The target was a bacterial ribitol 2-dehydrogenase, an enzyme that oxidizes the sugar alcohol ribitol, and the sequence used may represent a single domain of it. The binding site was an exposed β-strand flanked by largely hydrophobic helical surfaces.

Target sequence: MKQRGIGDIVITCSVAGHAAIQWEPVYSGSKWAMTCFVQTMRRQLMGNGIRVSQVSPGPVVSALLADWPQERLQKAKDNGALIDPEEVADAVIYMLTRKRNVTIRDMIVLPTNFDI

Starting minibinder, 68 residues: SAREEFFRRTSEAMIEAFRSGRMVAIRMRLRDEDGNEVYAGHVLVLPEGAEIDASLKVEDGHVFVEPN

Here is the predicted structure of the unmutated complex.
Amino acid sequence: MKQRGIGDIVITCSVAGHAAIQWEPVYSGSKWAMTCFVQTMRRQLMGNGIRVSQVSPGPVVSALLADWPQERLQKAKDNGALIDPEEVADAVIYMLTRKRNVTIRDMIVLPTNFDI
Amino acid sequence: SAREEFFRRTSEAMIEAFRSGRMVAIRMRLRDEDGNEVYAGHVLVLPEGAEIDASLKVEDGHVFVEPN
């Protein structure tokens, strides 16, 4: 192989992996365990020049909301309860464009009116 | 186990990305022995100097980055 492995790994994980959601303890517990696996991988790879980052988005506007009346969707957006997917994409780009000695280990991207 | 599968598939993506010099994105849904979902998302591997040439997709409330 002619190319050495320096680079980045970005992993998505839900916000439940960073905080217990009071009403979904089984779901939160499973996501919490995956966050631990990600941090184990980060520490194992950091000596190899590989940067590992995790992004944890909250509720995102998605195709599953396509059946909503436009008024309901716009009201949820206006109330700050959903995030556009572009916000998550911007976060990923930001994590990838830091100087090589800087890792943004975790970035949680939430709608402002999402209580966790 | 789901942990072993996560590391295995991530390792394969790293090998492919560094071999090709291009971004690799993989999508995963992993379940434990009882059928509980323990991971749903994606892993993006970007070799140094590779272009970020991807589209953002959202499915089942999960954000994916897919190479174009």

All structures and binding effects were computed rather than measured, and may be mistaken.

In the starting model, the binder's second strand paired with target Asp8, Val10 and Thr12. Its helix lay against target Met34, Phe37 and Met41, while its third and fourth strands reached target Val60 and the helix bearing Pro85 and Ala89. Each step was compared with the current lead, the best design up to that point, which was initially the starting sequence.

In step 1, the p.Glu37Asn, p.Leu44Trp and p.Leu56Ile substitutions greatly reduced predicted affinity. Binder Leu44 had paired with and rested against target Val10, binder Leu56 had met target Pro85 and Ala89, and the binder's loop residue Glu37 had no stable partner. The variant could not be placed reliably on the target. Tryptophan may have crowded the paired strands, but its effect was not isolated.

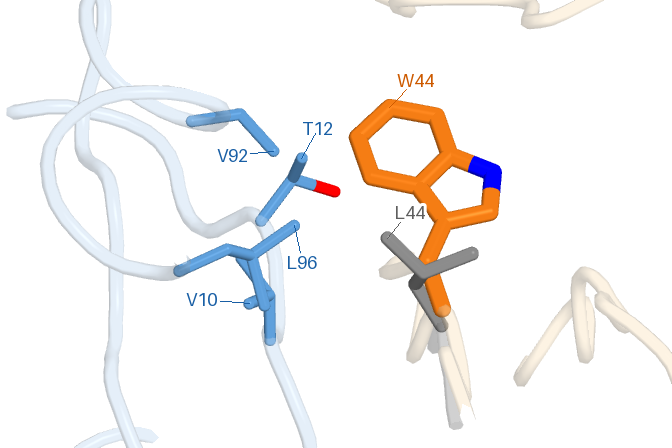
The p.Leu44Trp substitution overlaid on the earlier pose, with the old side chain gray, the new one orange, and target Val10, Thr12, Val92 and Leu96 blue. Dashes in these pictures mark polar contacts in a single prediction; a bond that most other predictions lack is treated as absent in the text.

For p.Thr10Phe, p.Pro47His and p.Glu48Val in step 2, the computed outcome was a loss. Thr10 in the binder's helix had contacted target Met41, while binder Pro47 had grazed target Ile6 and Gly7, and binder Glu48 had formed a backbone hydrogen bond with that isoleucine. No dependable complex emerged, so crowding at the helix could not be distinguished from distortion at the strand's end.

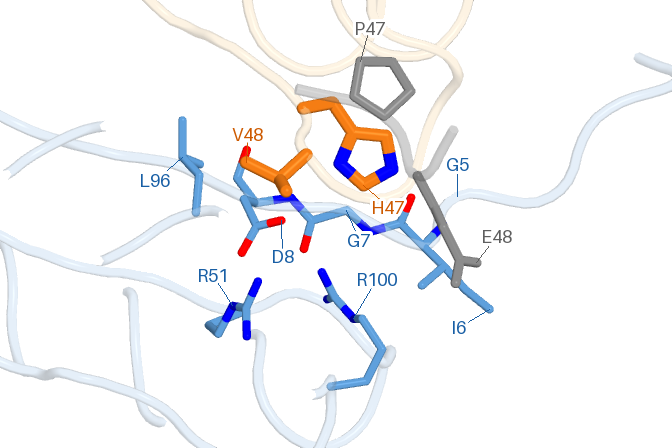
Overlay of p.Glu48Val and p.Pro47His near target Ile6, Gly7 and Asp8.

With p.Tyr39Lys alone in step 3, the binder was predicted to rank far below the current lead. Tyr39, on the binder's second strand, had lain against target Ile11 and Met34 and hydrogen-bonded to the backbone of target Thr12. The variant's binding mode was uncertain, but a flexible, charged lysine probably made a poor replacement for an aromatic ring on this nonpolar patch.

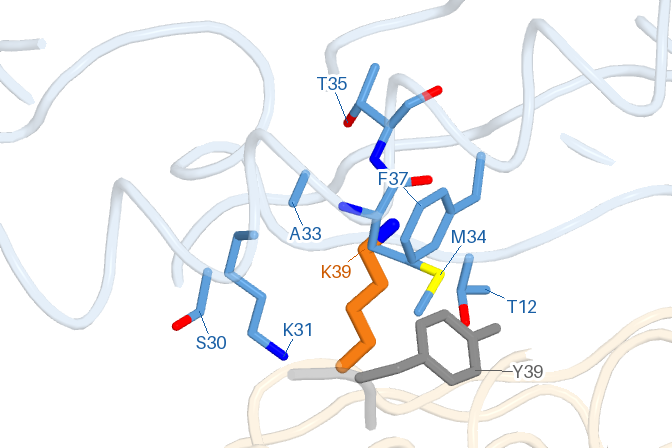
Overlay of p.Tyr39Lys near target Thr12, Lys31 and Met34.

Given p.Gly21Leu, p.Tyr39Ile and p.Leu44Arg in step 4, modelled binding dropped sharply, and no clear placement remained. Gly21, in a binder loop, had made no lasting contact. Isoleucine lacked the tyrosine's hydrogen-bonding hydroxyl, and arginine put a charge where leucine had covered target Val10. Either could have contributed.

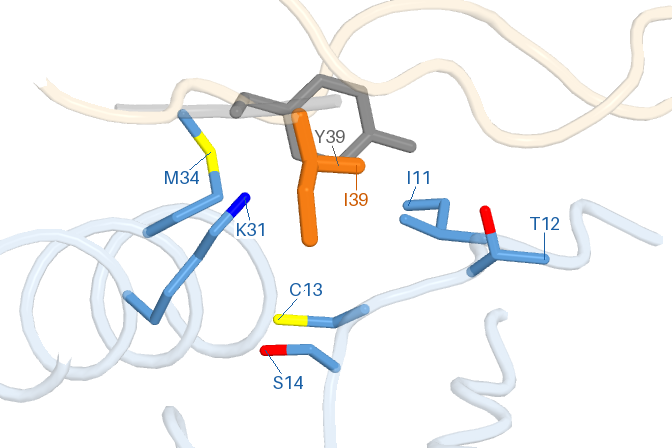
Overlay of p.Tyr39Ile near target Ile11, Thr12 and Met34.

In step 5, p.Phe18Glu, p.Tyr39Lys and p.Gly41Thr strongly reduced expected affinity. Phe18 in the binder's helix had rested on target Gly5 and Ile50, and binder Gly41 had just reached target Thr12. The new contacts were unresolved. Because the lysine had caused a large loss by itself, little could be concluded about the other substitutions.

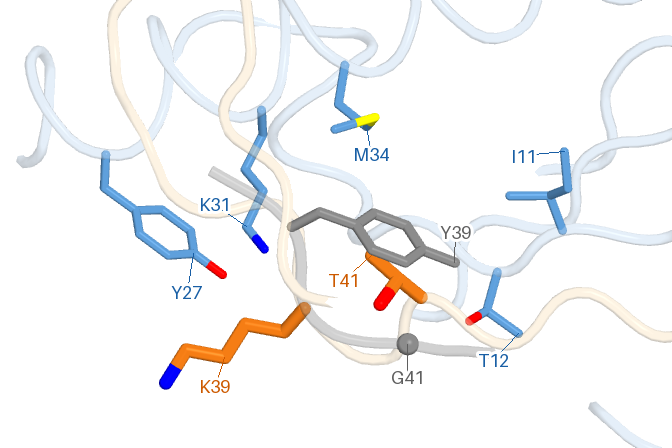
Overlay of p.Tyr39Lys and p.Gly41Thr near target Ile11, Thr12 and Met34.

For p.Val45Arg in step 6, the predicted outcome was a large loss. Binder Val45 had sat against target Ile9 within the strand pairing. The variant had no convincing bound arrangement, plausibly because a long, charged side chain could not stand in for a compact hydrophobic one that favors β-structure.

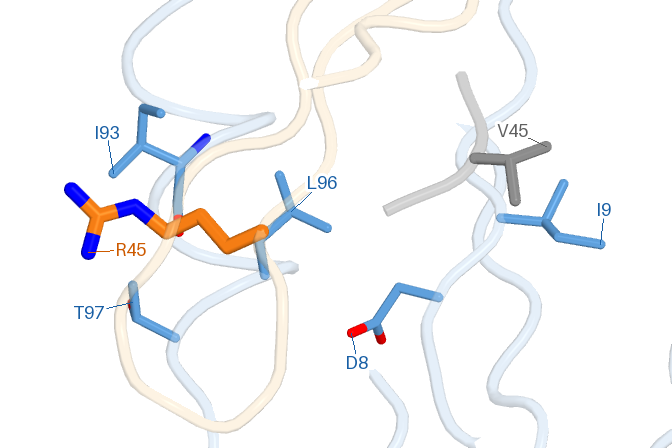
Overlay of p.Val45Arg near target Asp8, Ile9 and Leu96.

With p.Phe18Tyr in step 7, the binder ranked below the current lead in predicted binding. The substitution added only a hydroxyl to the ring that had contacted target Gly5 and Ile50, yet the complex became uncertain. That spot may have lacked either room or a hydrogen-bond partner for the polar group.

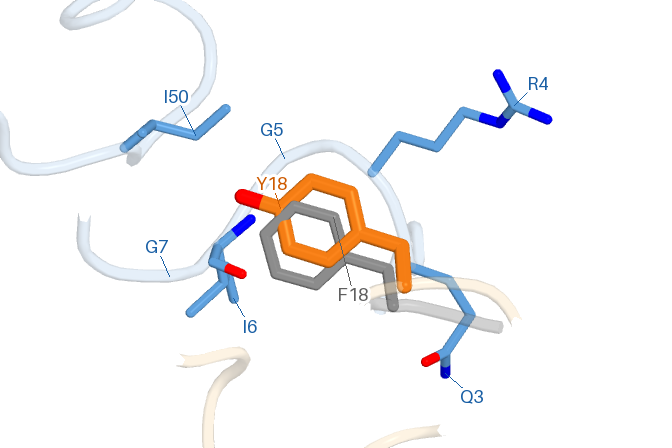
The p.Phe18Tyr substitution with target Gly5, Ile6, Gly7 and Ile50.

Given p.Phe6Gln, p.Phe18Leu and p.Gly61Asn in step 8, computed binding fell steeply, leaving no trustworthy pose. Binder Phe6 had covered target Ile11, Met34 and Met41, whereas Gly61 in a binder loop had only brushed target Leu64. Removing the rings at binder positions 6 and 18 probably eroded the helix's hydrophobic face, although the effects were not separated.

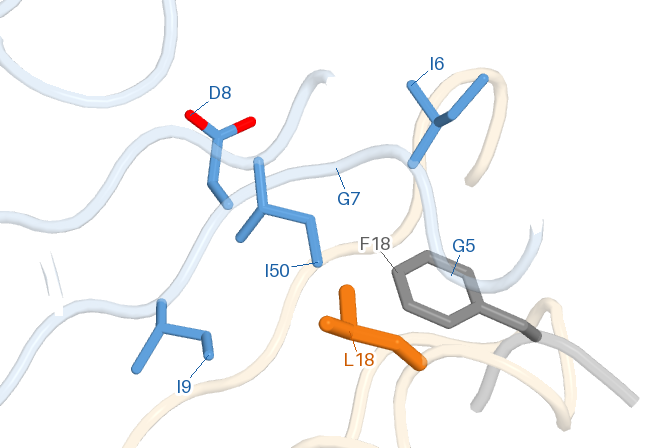
The p.Phe18Leu substitution with target Gly5, Ile9 and Ile50.

In step 9, the p.Leu30Phe substitution reduced predicted affinity. Leu30, on the binder's first strand, had no persistent target contact, and the variant could not be positioned with confidence, so contacts did not explain the result. The larger ring may have disturbed the binder's own packing.

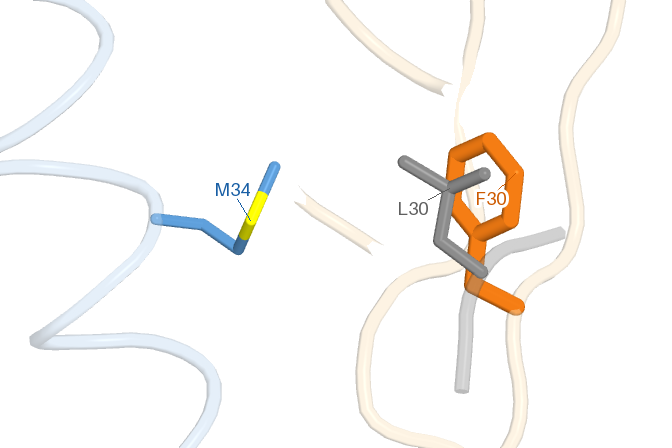
The p.Leu30Phe substitution with target Met34.

For p.Thr10Trp, p.His42Asp and p.Val63Asn in step 10, the modelled outcome was a heavy loss. The backbone of binder His42 had hydrogen-bonded to target Thr12, and Val63 on the binder's fourth strand had met target Val60 and Val88. With no reliable complex, bulk near target Met41, charge in the pairing strand and lost hydrophobic contact all remained possible causes.

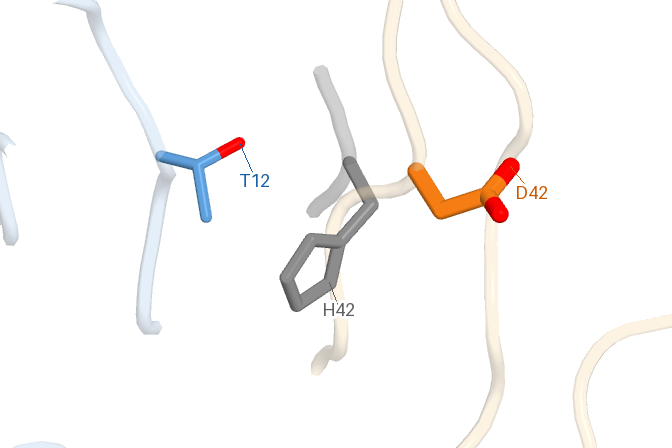
Overlay of p.His42Asp near target Thr12.

With p.Val58Met in step 11, the binder was predicted to rank alongside the current lead. Val58, on the binder's third strand, had touched target Val60 and Ser62. Methionine reached target Pro85 instead, and binder Tyr39 gained packing against target Thr12. The exchange appeared roughly even and was not carried forward.

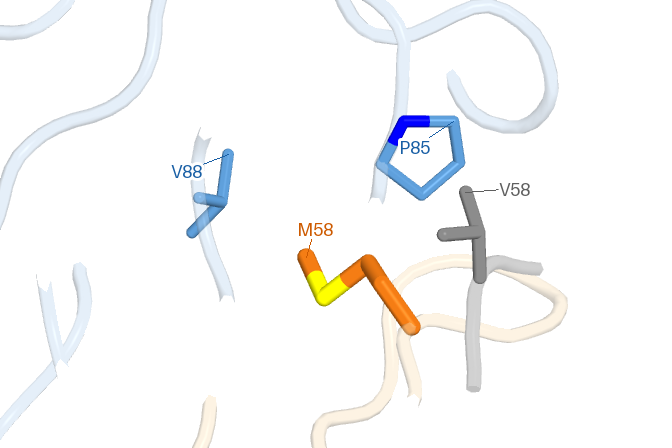
The p.Val58Met substitution near target Pro85 and Val88, with the old binder laid onto the new pose.

Given p.Arg19Gln, p.His42Arg and p.Val43Trp in step 12, expected binding dropped markedly. Arg19 in the binder's helix had only skimmed target Gln3, whereas binder Val43 had lain against target Ile11. Adjacent bulky side chains may have obstructed strand pairing, but the variant's placement was too uncertain to show this.

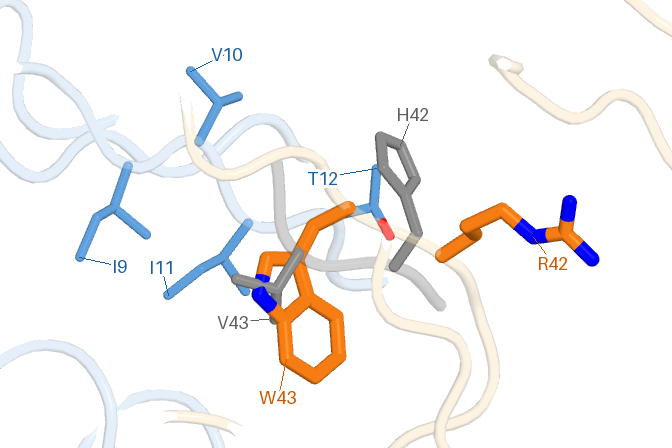
Overlay of p.Val43Trp and p.His42Arg near target Ile9, Val10, Ile11 and Thr12.

In step 13, the p.His42Ser substitution greatly enhanced predicted affinity, and the variant became the current lead. Serine kept the hydrogen bonds that the histidine's backbone had made to target Thr12, while binder Phe7 lost contact with target Met41, so the contacts did not account for the gain. A small, uncharged side chain may simply have fitted this part of the pairing strand more easily.

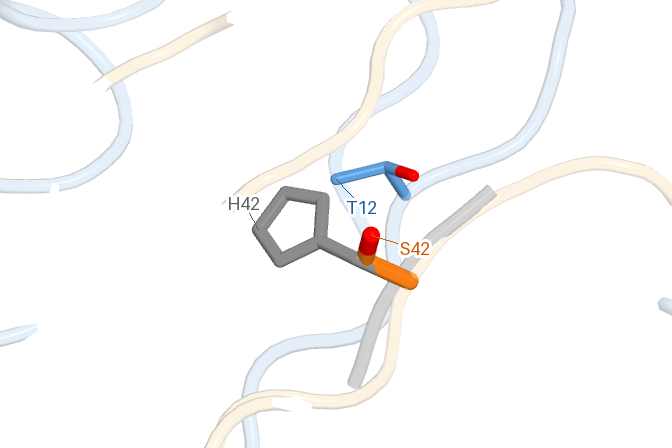
The p.His42Ser substitution with target Thr12.

For p.Ile15Asp in step 14, the computed outcome against the new lead was essentially no change. Ile15 in the binder's helix had no consistent target partner, and aspartate only grazed target Met1. This peripheral location probably explained why a charge was tolerated. The substitution was not kept.

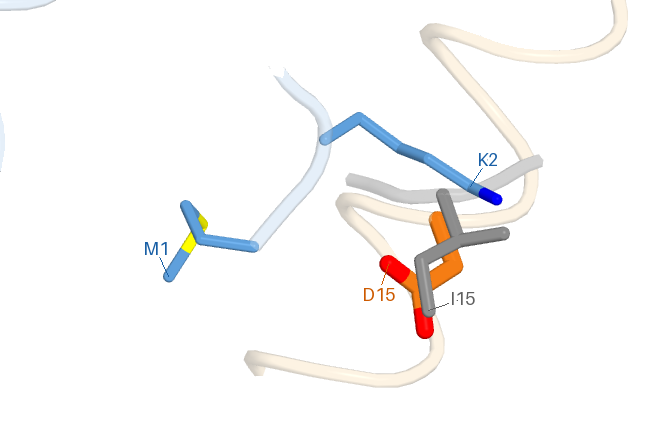
The p.Ile15Asp substitution with target Met1 and Lys2.

With p.Leu46Val in step 15, the binder ranked level with the current lead in predicted binding. Valine preserved the second strand's backbone bond to target Asp8 but gave up the leucine's contact with target Leu96. Binder Leu44 also lost its packing against target Val10, while binder Phe7 regained target Met41. These shifts may have offset one another, and the lead was unchanged.

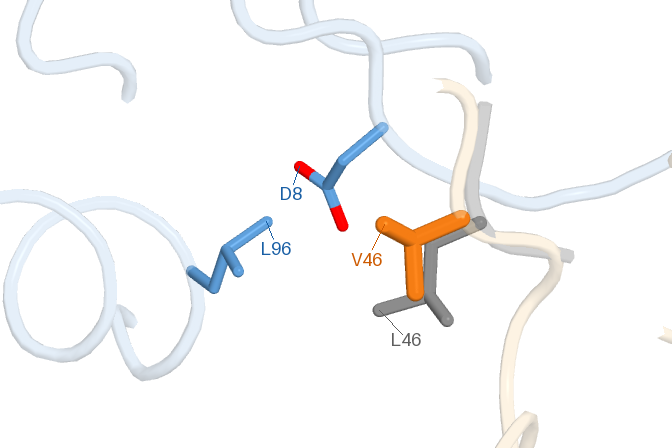
The p.Leu46Val substitution with target Asp8 and Leu96.

Given p.Phe7Gly, p.Tyr39Met and p.His62Trp in step 16, modelled binding fell sharply, with no well-defined complex. In the current lead, binder Phe7 had met target Phe37, binder Tyr39 had covered target Ile11, Cys13 and Met34, and binder His62 had lightly touched target Lys31. Lost aromatic packing and a helix loosened by glycine were both plausible causes.

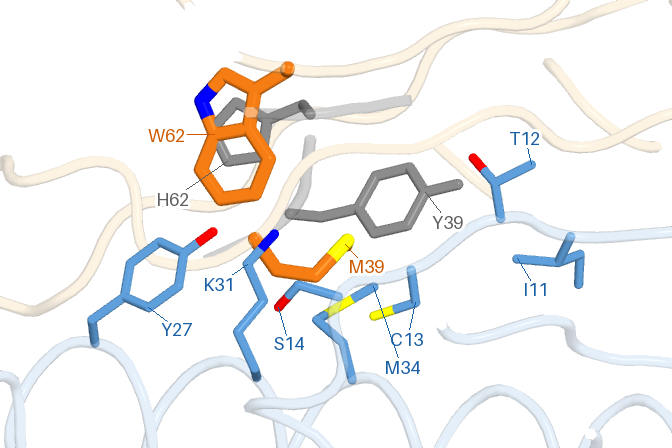
Overlay of p.Tyr39Met and p.His62Trp near target Ile11, Cys13, Lys31 and Met34.

In step 17, p.Phe18Trp, p.Tyr39Arg and p.Gly41Pro severely reduced predicted affinity. Binder Phe18 had fitted against target Gly5, Ile6, Gly7 and Ile50, and the variant's contacts could not be established. Tryptophan may have been too large there, arginine again placed a charge at binder position 39, and proline could have distorted the pairing strand.

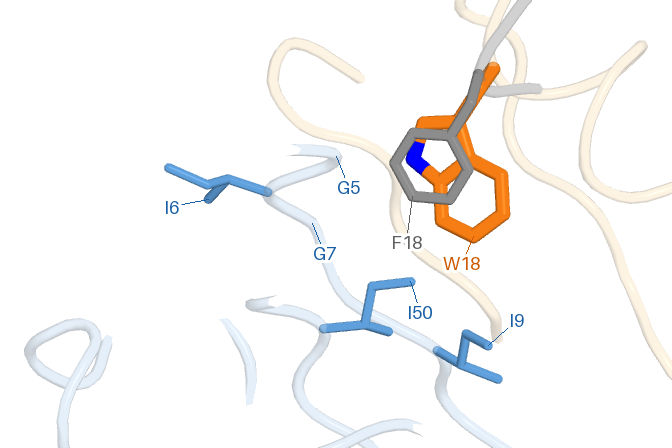
Overlay of p.Phe18Trp near target Gly5, Ile6, Gly7 and Ile50.

For p.Leu56Val in step 18, the expected outcome was neither gain nor loss. On the binder's third strand, valine retained the leucine's contacts with target Val88 and Ala89 and added target Pro85. Binder Ile52 gained target Ile93, while binder Leu44 lost its packing against target Val10. Either aliphatic residue seemed to suit this helical surface, and the lead was retained.

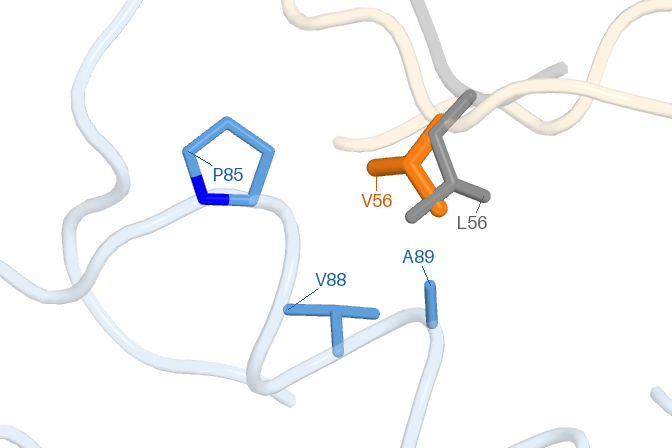
The p.Leu56Val substitution with target Pro85, Val88 and Ala89.

With p.Ala40Arg, p.Leu46Val and p.Leu56Val in step 19, the binder was predicted to rank above the current lead, and replaced it. Ala40 on the binder's second strand had brushed target Thr12, whereas arginine found no stable partner. Binder Val46 kept both target Asp8 and Leu96, and binder Val56 met target Pro85, Val88 and Ala89. Binder Val65 gained contacts with target Thr12 and Val92, while binder Phe18, Tyr39 and Leu44 lost packing against target Gly7, Ile11 and Val10, respectively. Each valine substitution had been neutral alone and the arginine was never tested alone, so the gain could have come from the arginine or from the combination.

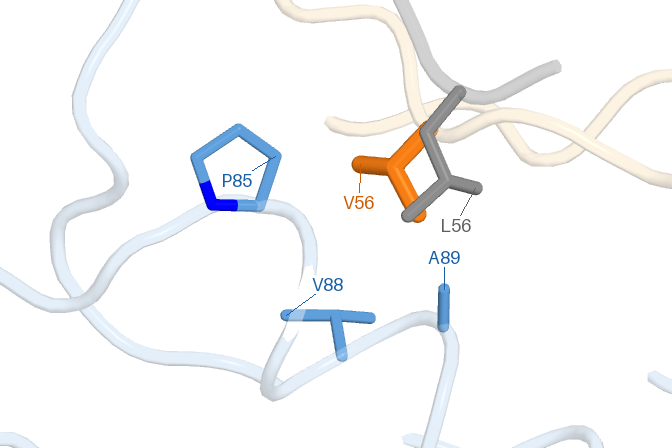
The p.Leu56Val substitution in the combined variant, with target Pro85, Val88 and Ala89.

The best design overall carried p.Ala40Arg, p.His42Ser, p.Leu46Val and p.Leu56Val. It had a confidently modelled interface and ranked far above the start in predicted binding.

Final sequence: SAREEFFRRTSEAMIEAFRSGRMVAIRMRLRDEDGNEVYRGSVLVVPEGAEIDASVKVEDGHVFVEPN

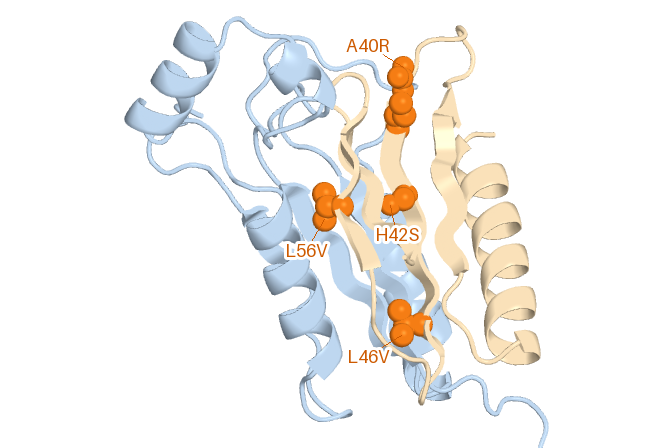
The whole final complex, with the target pale blue, the binder pale orange and side chains that differ from the start as orange spheres.

Taken together, the predictions favored a binder whose backbone at positions 42, 44, 46 and 48 paired with target Thr12, Val10, Asp8 and Ile6, with hydrophobic packing on either side. Along that binder strand, they favored a small serine at 42, tyrosine at 39 to engage target Met34 and Thr12, and compact aliphatic residues at 43 to 46. On one flank, binder Phe6, Phe7 and Met14 covered the target helix spanning Met34 to Leu45, and binder Phe18 met target Gly5 and Ile50, where even an added hydroxyl was disfavored. On the other, binder positions 56, 58, 63 and 65 supplied aliphatic contacts, with some latitude in size at 56 and 58.

Single substitutions argued against positive charge at binder positions 39 and 45 and against phenylalanine at 30. Combined substitutions suggested, less firmly, avoiding bulky residues at 10, 43 and 44, proline within the pairing strand, and removal of the helix's aromatic rings.